The surface this binder covered, on a bacterial CBS domain-containing protein, had two parts. One was a hydrophobic patch between helices, rimmed with charged side chains. The other was a stretch of strand and loop that offered both greasy side chains and exposed backbone.

The target sequence: MLKARDIMTSQVITITPEASIADLAKLLETHRINGAPVLDPEGRLVGIITQTDLIQRAQDLKLPPALNILDLHLFLETPSHFQRRLEKMLGTTVREVMTPDPVTIAPETPLSSIAALMERKKVHTLPVLETGRLVGIIGKIDLIRALAREGSG

The starting design, a 66-residue minibinder: SPASGESRAEFYRLLTRHEIRVNQRLLRRAQRFLRENPGASRRARRAVRGNVRFYKDFIKFLRRQL

The binder's first helix laid F11, L14 and L15 across the helical patch and ran on to the strands, while its second helix followed the strands and loop. Each step tried one or two swaps on the working design, meaning the best variant so far. All structures and binding outcomes here were computed, and none was measured.

The first step was S7R, and there was reason to expect much weaker binding from it. Near the start of the first helix, the small serine had rested against target A22 and hydrogen-bonded to D23. With arginine, the binder could not be placed reliably. A positive charge beside an aspartate sounds attractive, but the site probably lacked room for so long a side chain.

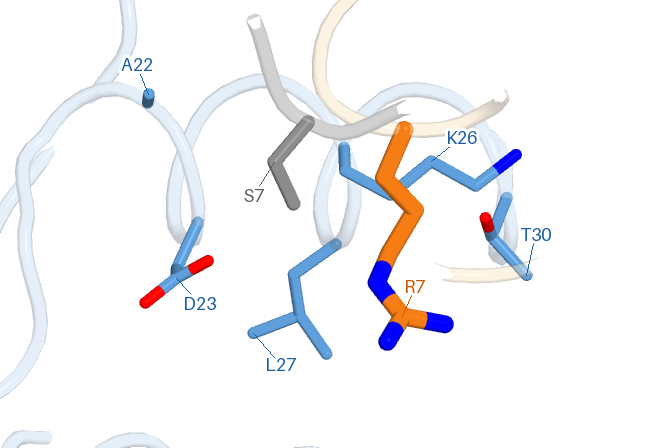
S7R overlaid on the earlier pose near target A22, D23 and K26, with the old side chain gray, the new one orange and target residues blue. Here and below, any dashes link polar atoms that lie close in one sampled model; the text goes by what most predictions agree on, which may be fewer bonds.

What F11Y did, basically, was reduce predicted binding. The phenylalanine had nestled among target I21, A22, L54, L86, M89 and L90, and the tyrosine variant gave no trustworthy pose. Tyrosine adds only a hydroxyl, but a polar group may be costly in such oily surroundings.

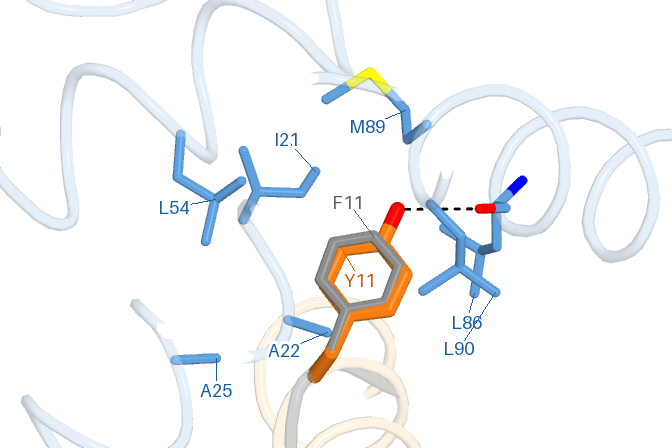
F11Y among target I21, A22, L54, L86, M89 and L90.

With F54H, predicted recognition of the target improved greatly. On the second helix, phenylalanine had leaned on target loop residues L76 and E77. Histidine kept the L76 contact and hydrogen-bonded to the backbone of E77, which binder F58 now touched too. A ring with polar nitrogens likely suited exposed backbone better than a plain hydrocarbon ring. This became the working design.

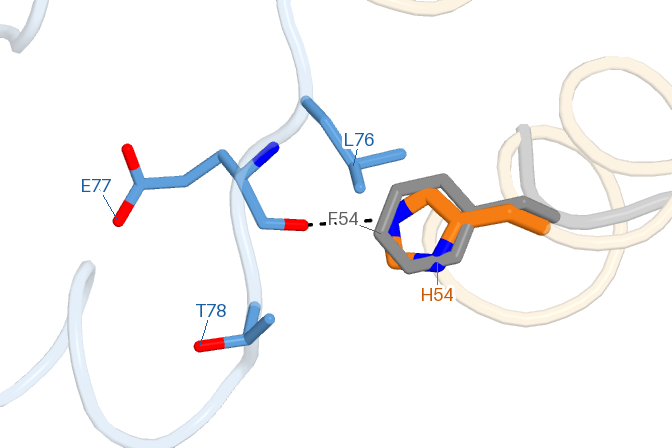
F54H beside target L76, E77 and T78.

There were grounds to expect weaker binding from L26K. The first-helix leucine had covered target L74 and F75, whereas lysine left them and sat near target K62. Trading hydrophobic contact for a neighbor of the same charge apparently outweighed gains elsewhere, including a salt bridge from binder R29 to target D71.

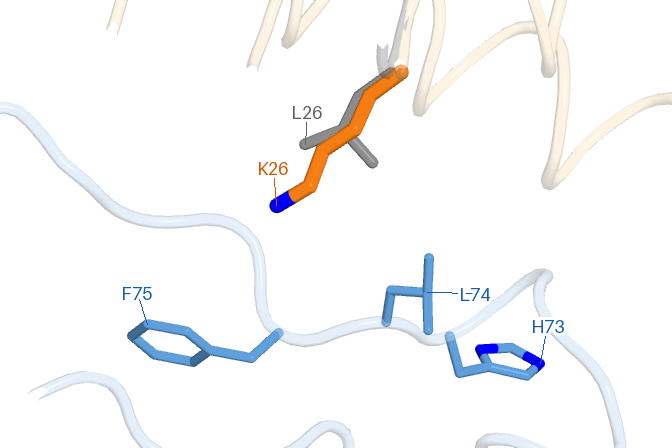
L26K near target H73, L74 and F75.

The next step paired F11N with A47G, and its computed effect was to cut binding sharply. No dependable pose emerged. Small, polar asparagine seemed a poor substitute for the ring in the hydrophobic patch, while glycine removed the methyl that had touched target L67 and may have loosened the second helix. Their shares of the damage could not be separated.

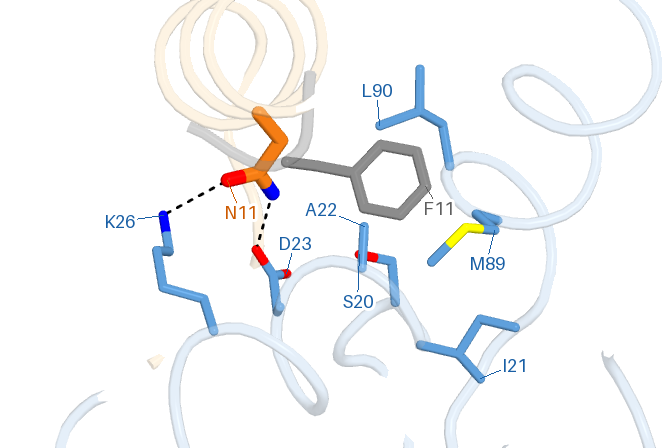
F11N with target I21, A22, M89 and L90.

When F11Y and A30R were made together, modelled recognition deteriorated badly. This time the tyrosine could be placed, and it touched the same residues as phenylalanine. Farther along the first helix, arginine exchanged alanine's contact with target L74 for contact with D71 and a hydrogen bond to its backbone. Binder L15 also lost target M89, and binder F33 lost target I69. Tyrosine had already been unfavorable alone, and the lost hydrophobic packing may have added to the cost.

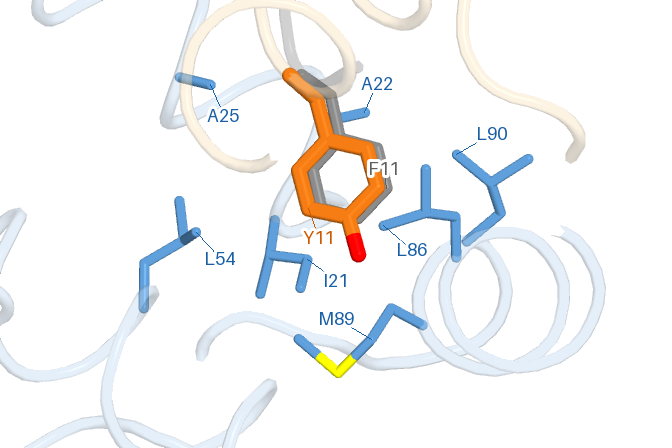
F11Y surrounded by target I21, A22, L54, L86, M89 and L90.

Y12F with F58H gave reason to expect far weaker binding. Binder position 12 still touched target L86 and L90 without its hydroxyl. At position 58, phenylalanine had spanned target E77, T78, P79 and F82, but histidine reached only P79. That shrunken footprint was a plausible cause, although neither swap was tried alone.

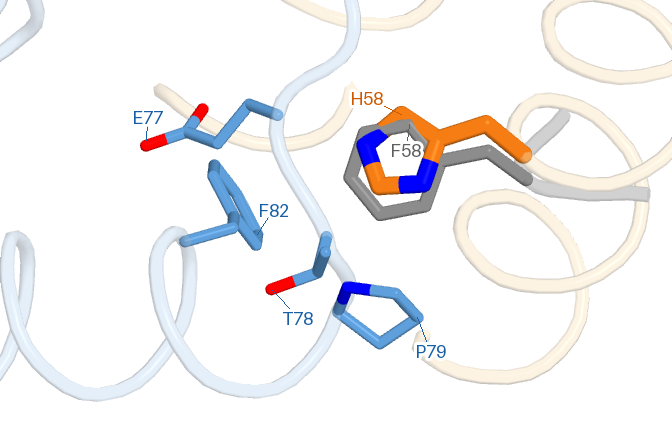
F58H beside target E77, T78, P79 and F82.

What R8H did was lower predicted binding. Arginine and histidine both rested on target L90 from the first helix, so the contacts did not explain the difference.

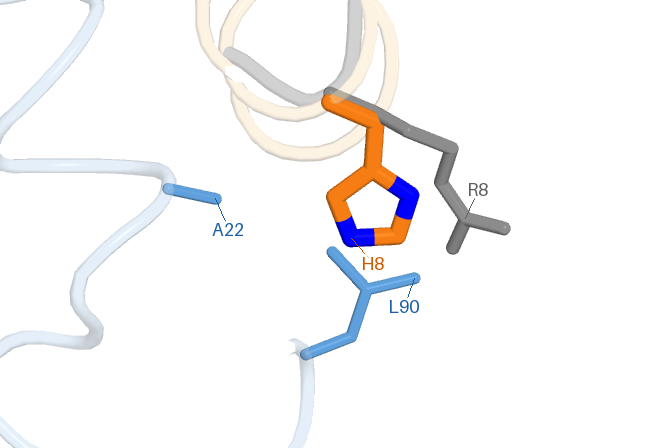
R8H near target A22 and L90.

With L14Y in place, recognition was predicted to worsen. Leucine had fitted against target Q51 and L54, while tyrosine met I55 instead. Nearby, binder E6 lost its packing against target K26, and binder S7 lost its hold on target A22 and D23. The larger ring may have nudged that end of the helix out of position.

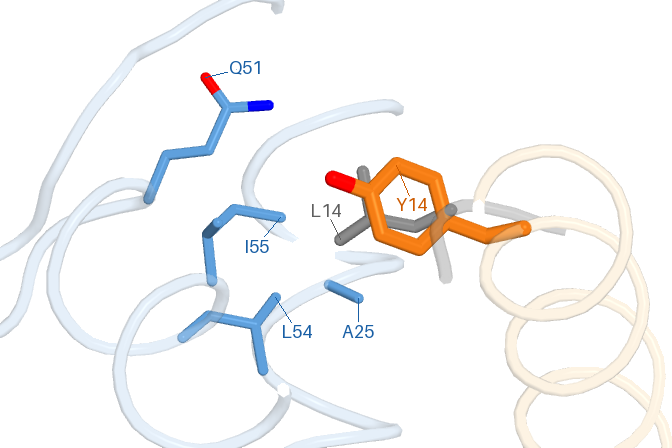
L14Y among target A25, Q51, L54 and I55.

E10A with F58Y gave reason to expect stronger binding. Alanine kept the glutamate's contacts with target A25 and K26 but removed a negative charge beside target E29, which now formed a salt bridge with binder R13. Binder F11 and L14 also reached A25. On the second helix, tyrosine held on to target E77, T78 and P79 but not F82. Relief of repulsion was an appealing explanation, though the credit belonged to the pair, and both swaps joined the working design.

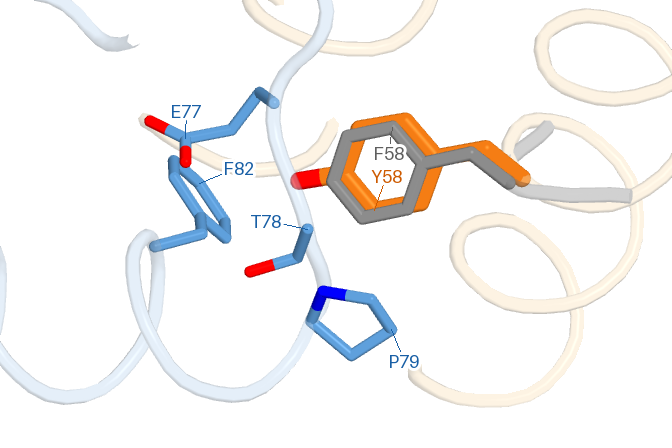
F58Y beside target E77, T78, P79 and F82.

The basic effect of E19P was a steep drop in predicted binding. Although close to the like charge of target E77, the glutamate had formed a salt bridge with R85 and lain against F82. Proline lost the bridge and only grazed F82. Lacking a backbone NH, it probably also strained the middle of the first helix.

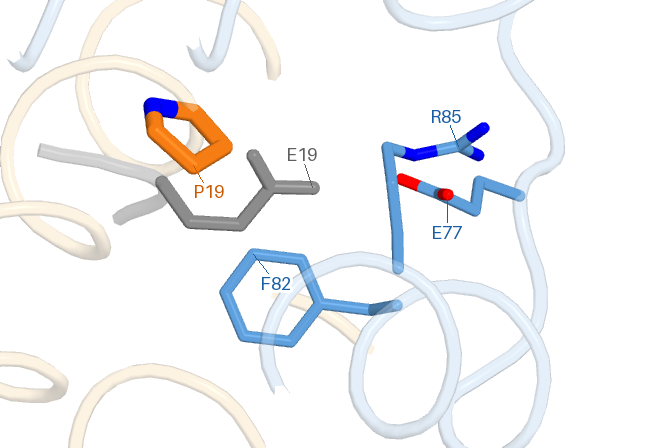
E19P near target E77, F82 and R85.

Once F61W was made, computed recognition improved. Near the end of the second helix, phenylalanine had touched target P79, and the broader tryptophan extended to Q83 as well. Target E87 also gained a salt bridge from binder R8 and a hydrogen bond from binder Y12, although binder L14 slipped off target A25. This edge of the interface seemed to have room for a larger ring, and the swap was carried forward.

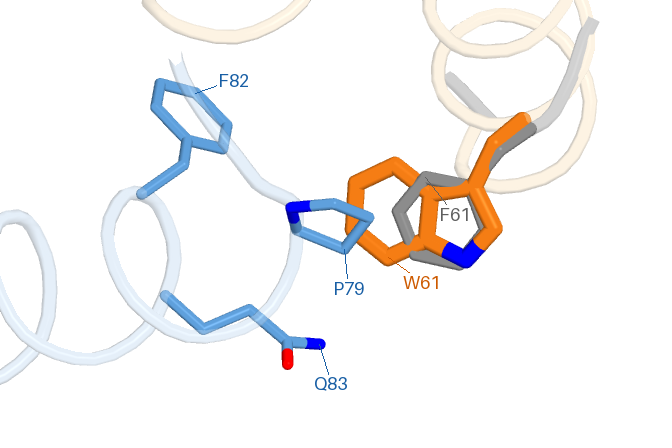
F61W with target P79, F82 and Q83.

Weaker binding was the expectation for F11L. Leucine retained target A22, A25, L54 and M89, but fell short of I21, L86 and L90. Some contacts with the target's strands went too, while others appeared elsewhere. Being hydrophobic was apparently not enough at this position without the reach of the ring.

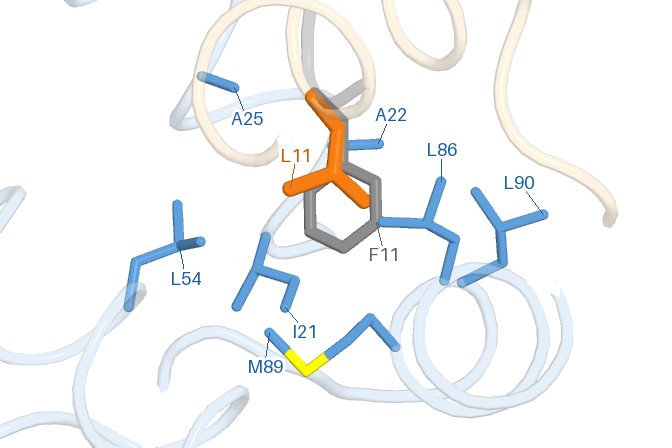
F11L among target I21, A22, A25, L54, L86, M89 and L90.

What R8M did, in the prediction, was reduce binding severely. Methionine kept target L90 and added L86, but could not replace arginine's salt bridge to E87. The whole binder shifted, with its F11 leaving target I21 and A22 and meeting L63, and its S7 losing the bond to target D23. Arginine may have helped set the binder's position, though the bridge was probably only part of its value, since histidine had fared worse even when the working design lacked that bridge.

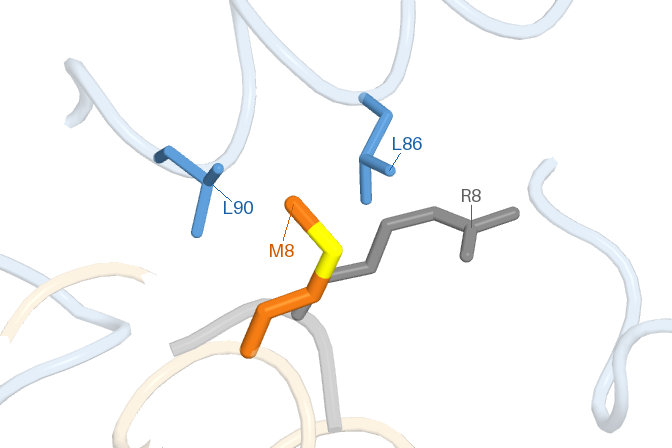
R8M near target L86 and L90, with the earlier binder overlaid on the variant's pose.

With E19G, predicted recognition deteriorated sharply. Glycine left no side chain to meet target F82 or R85, and the variant had no convincing placement. Like proline, it is also a poor helix former, so either result could have reflected lost contacts, a less stable helix or both.

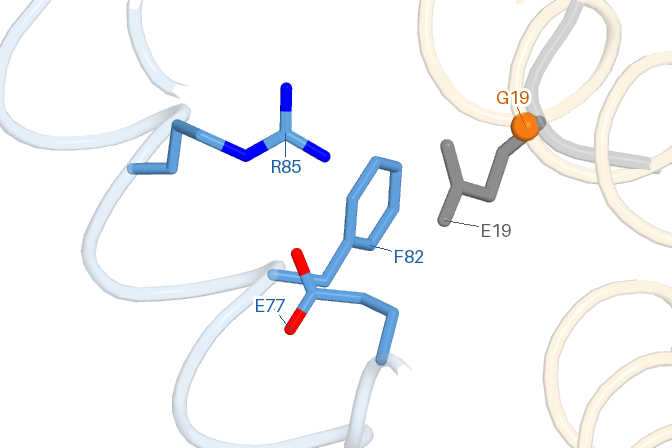
E19G overlaid on the earlier pose beside target E77, F82 and R85.

For E6N together with Y58R, there was reason to expect much weaker binding. Asparagine gave up the glutamate's salt bridge to target K26 and merely brushed that residue. Arginine left the tyrosine's seat on target E77, T78 and P79 and made only faint contact with D71. The binder moved, losing its hydrogen bonds to target D23 and E87. Each helix had probably lost an anchor, but neither swap could be blamed individually.

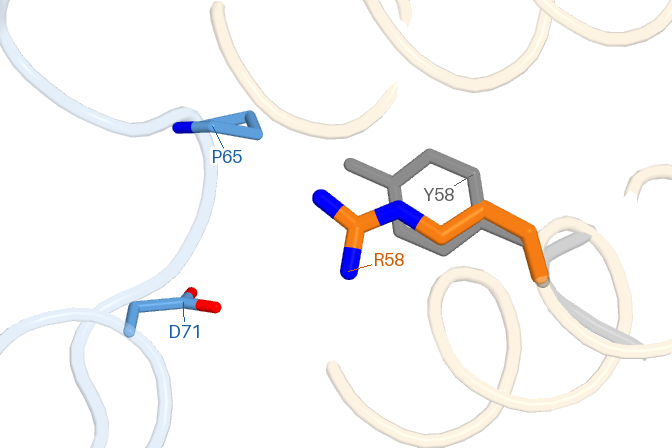
Y58R near target P65 and D71, with the earlier binder overlaid on the variant's pose.

The best design overall carried E10A, F54H, F58Y and F61W. It was predicted to bind far better than the start, and its interface was modelled with confidence.

Its sequence: SPASGESRAAFYRLLTRHEIRVNQRLLRRAQRFLRENPGASRRARRAVRGNVRHYKDYIKWLRRQL

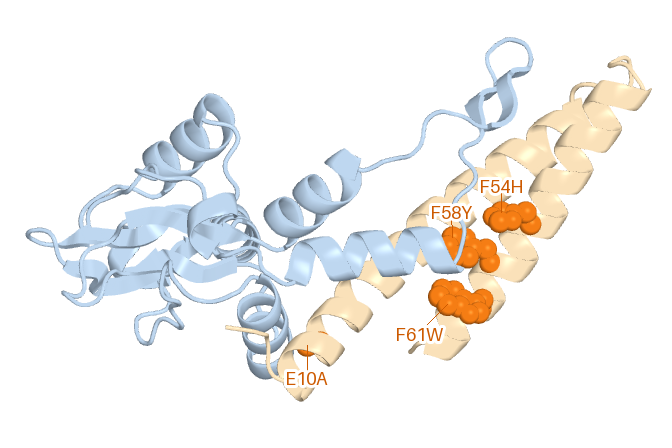
The final complex, with the target pale blue, the binder pale orange and the side chains changed by E10A, F54H, F58Y and F61W as orange spheres.

On the target's helical patch, the predictions favored phenylalanine at binder position 11 over tyrosine or leucine, with leucine at 14 and the unvaried L15 beside it. Around that core, they favored a small hydrogen-bonding residue at 7 and charges that complemented the rim: binder E6, R8, R13 and E19 faced target K26, E87, E29 and R85, respectively. Alanine at 10, tried only alongside tyrosine at 58, kept a like charge away from E29.

Along the strands and loop, the favored design kept nonpolar side chains at binder positions 26 and 30 against target L74. Its second helix offered histidine at 54 to bond with exposed backbone, a six-membered aromatic ring at 58 to lie along the loop, and tryptophan at 61 to cover target P79 and Q83 just beyond it. The predictions argued against extra bulk at 7 or 14, polarity at 11, positive charge at 26, replacing arginine at 8, and helix-breaking residues at 19.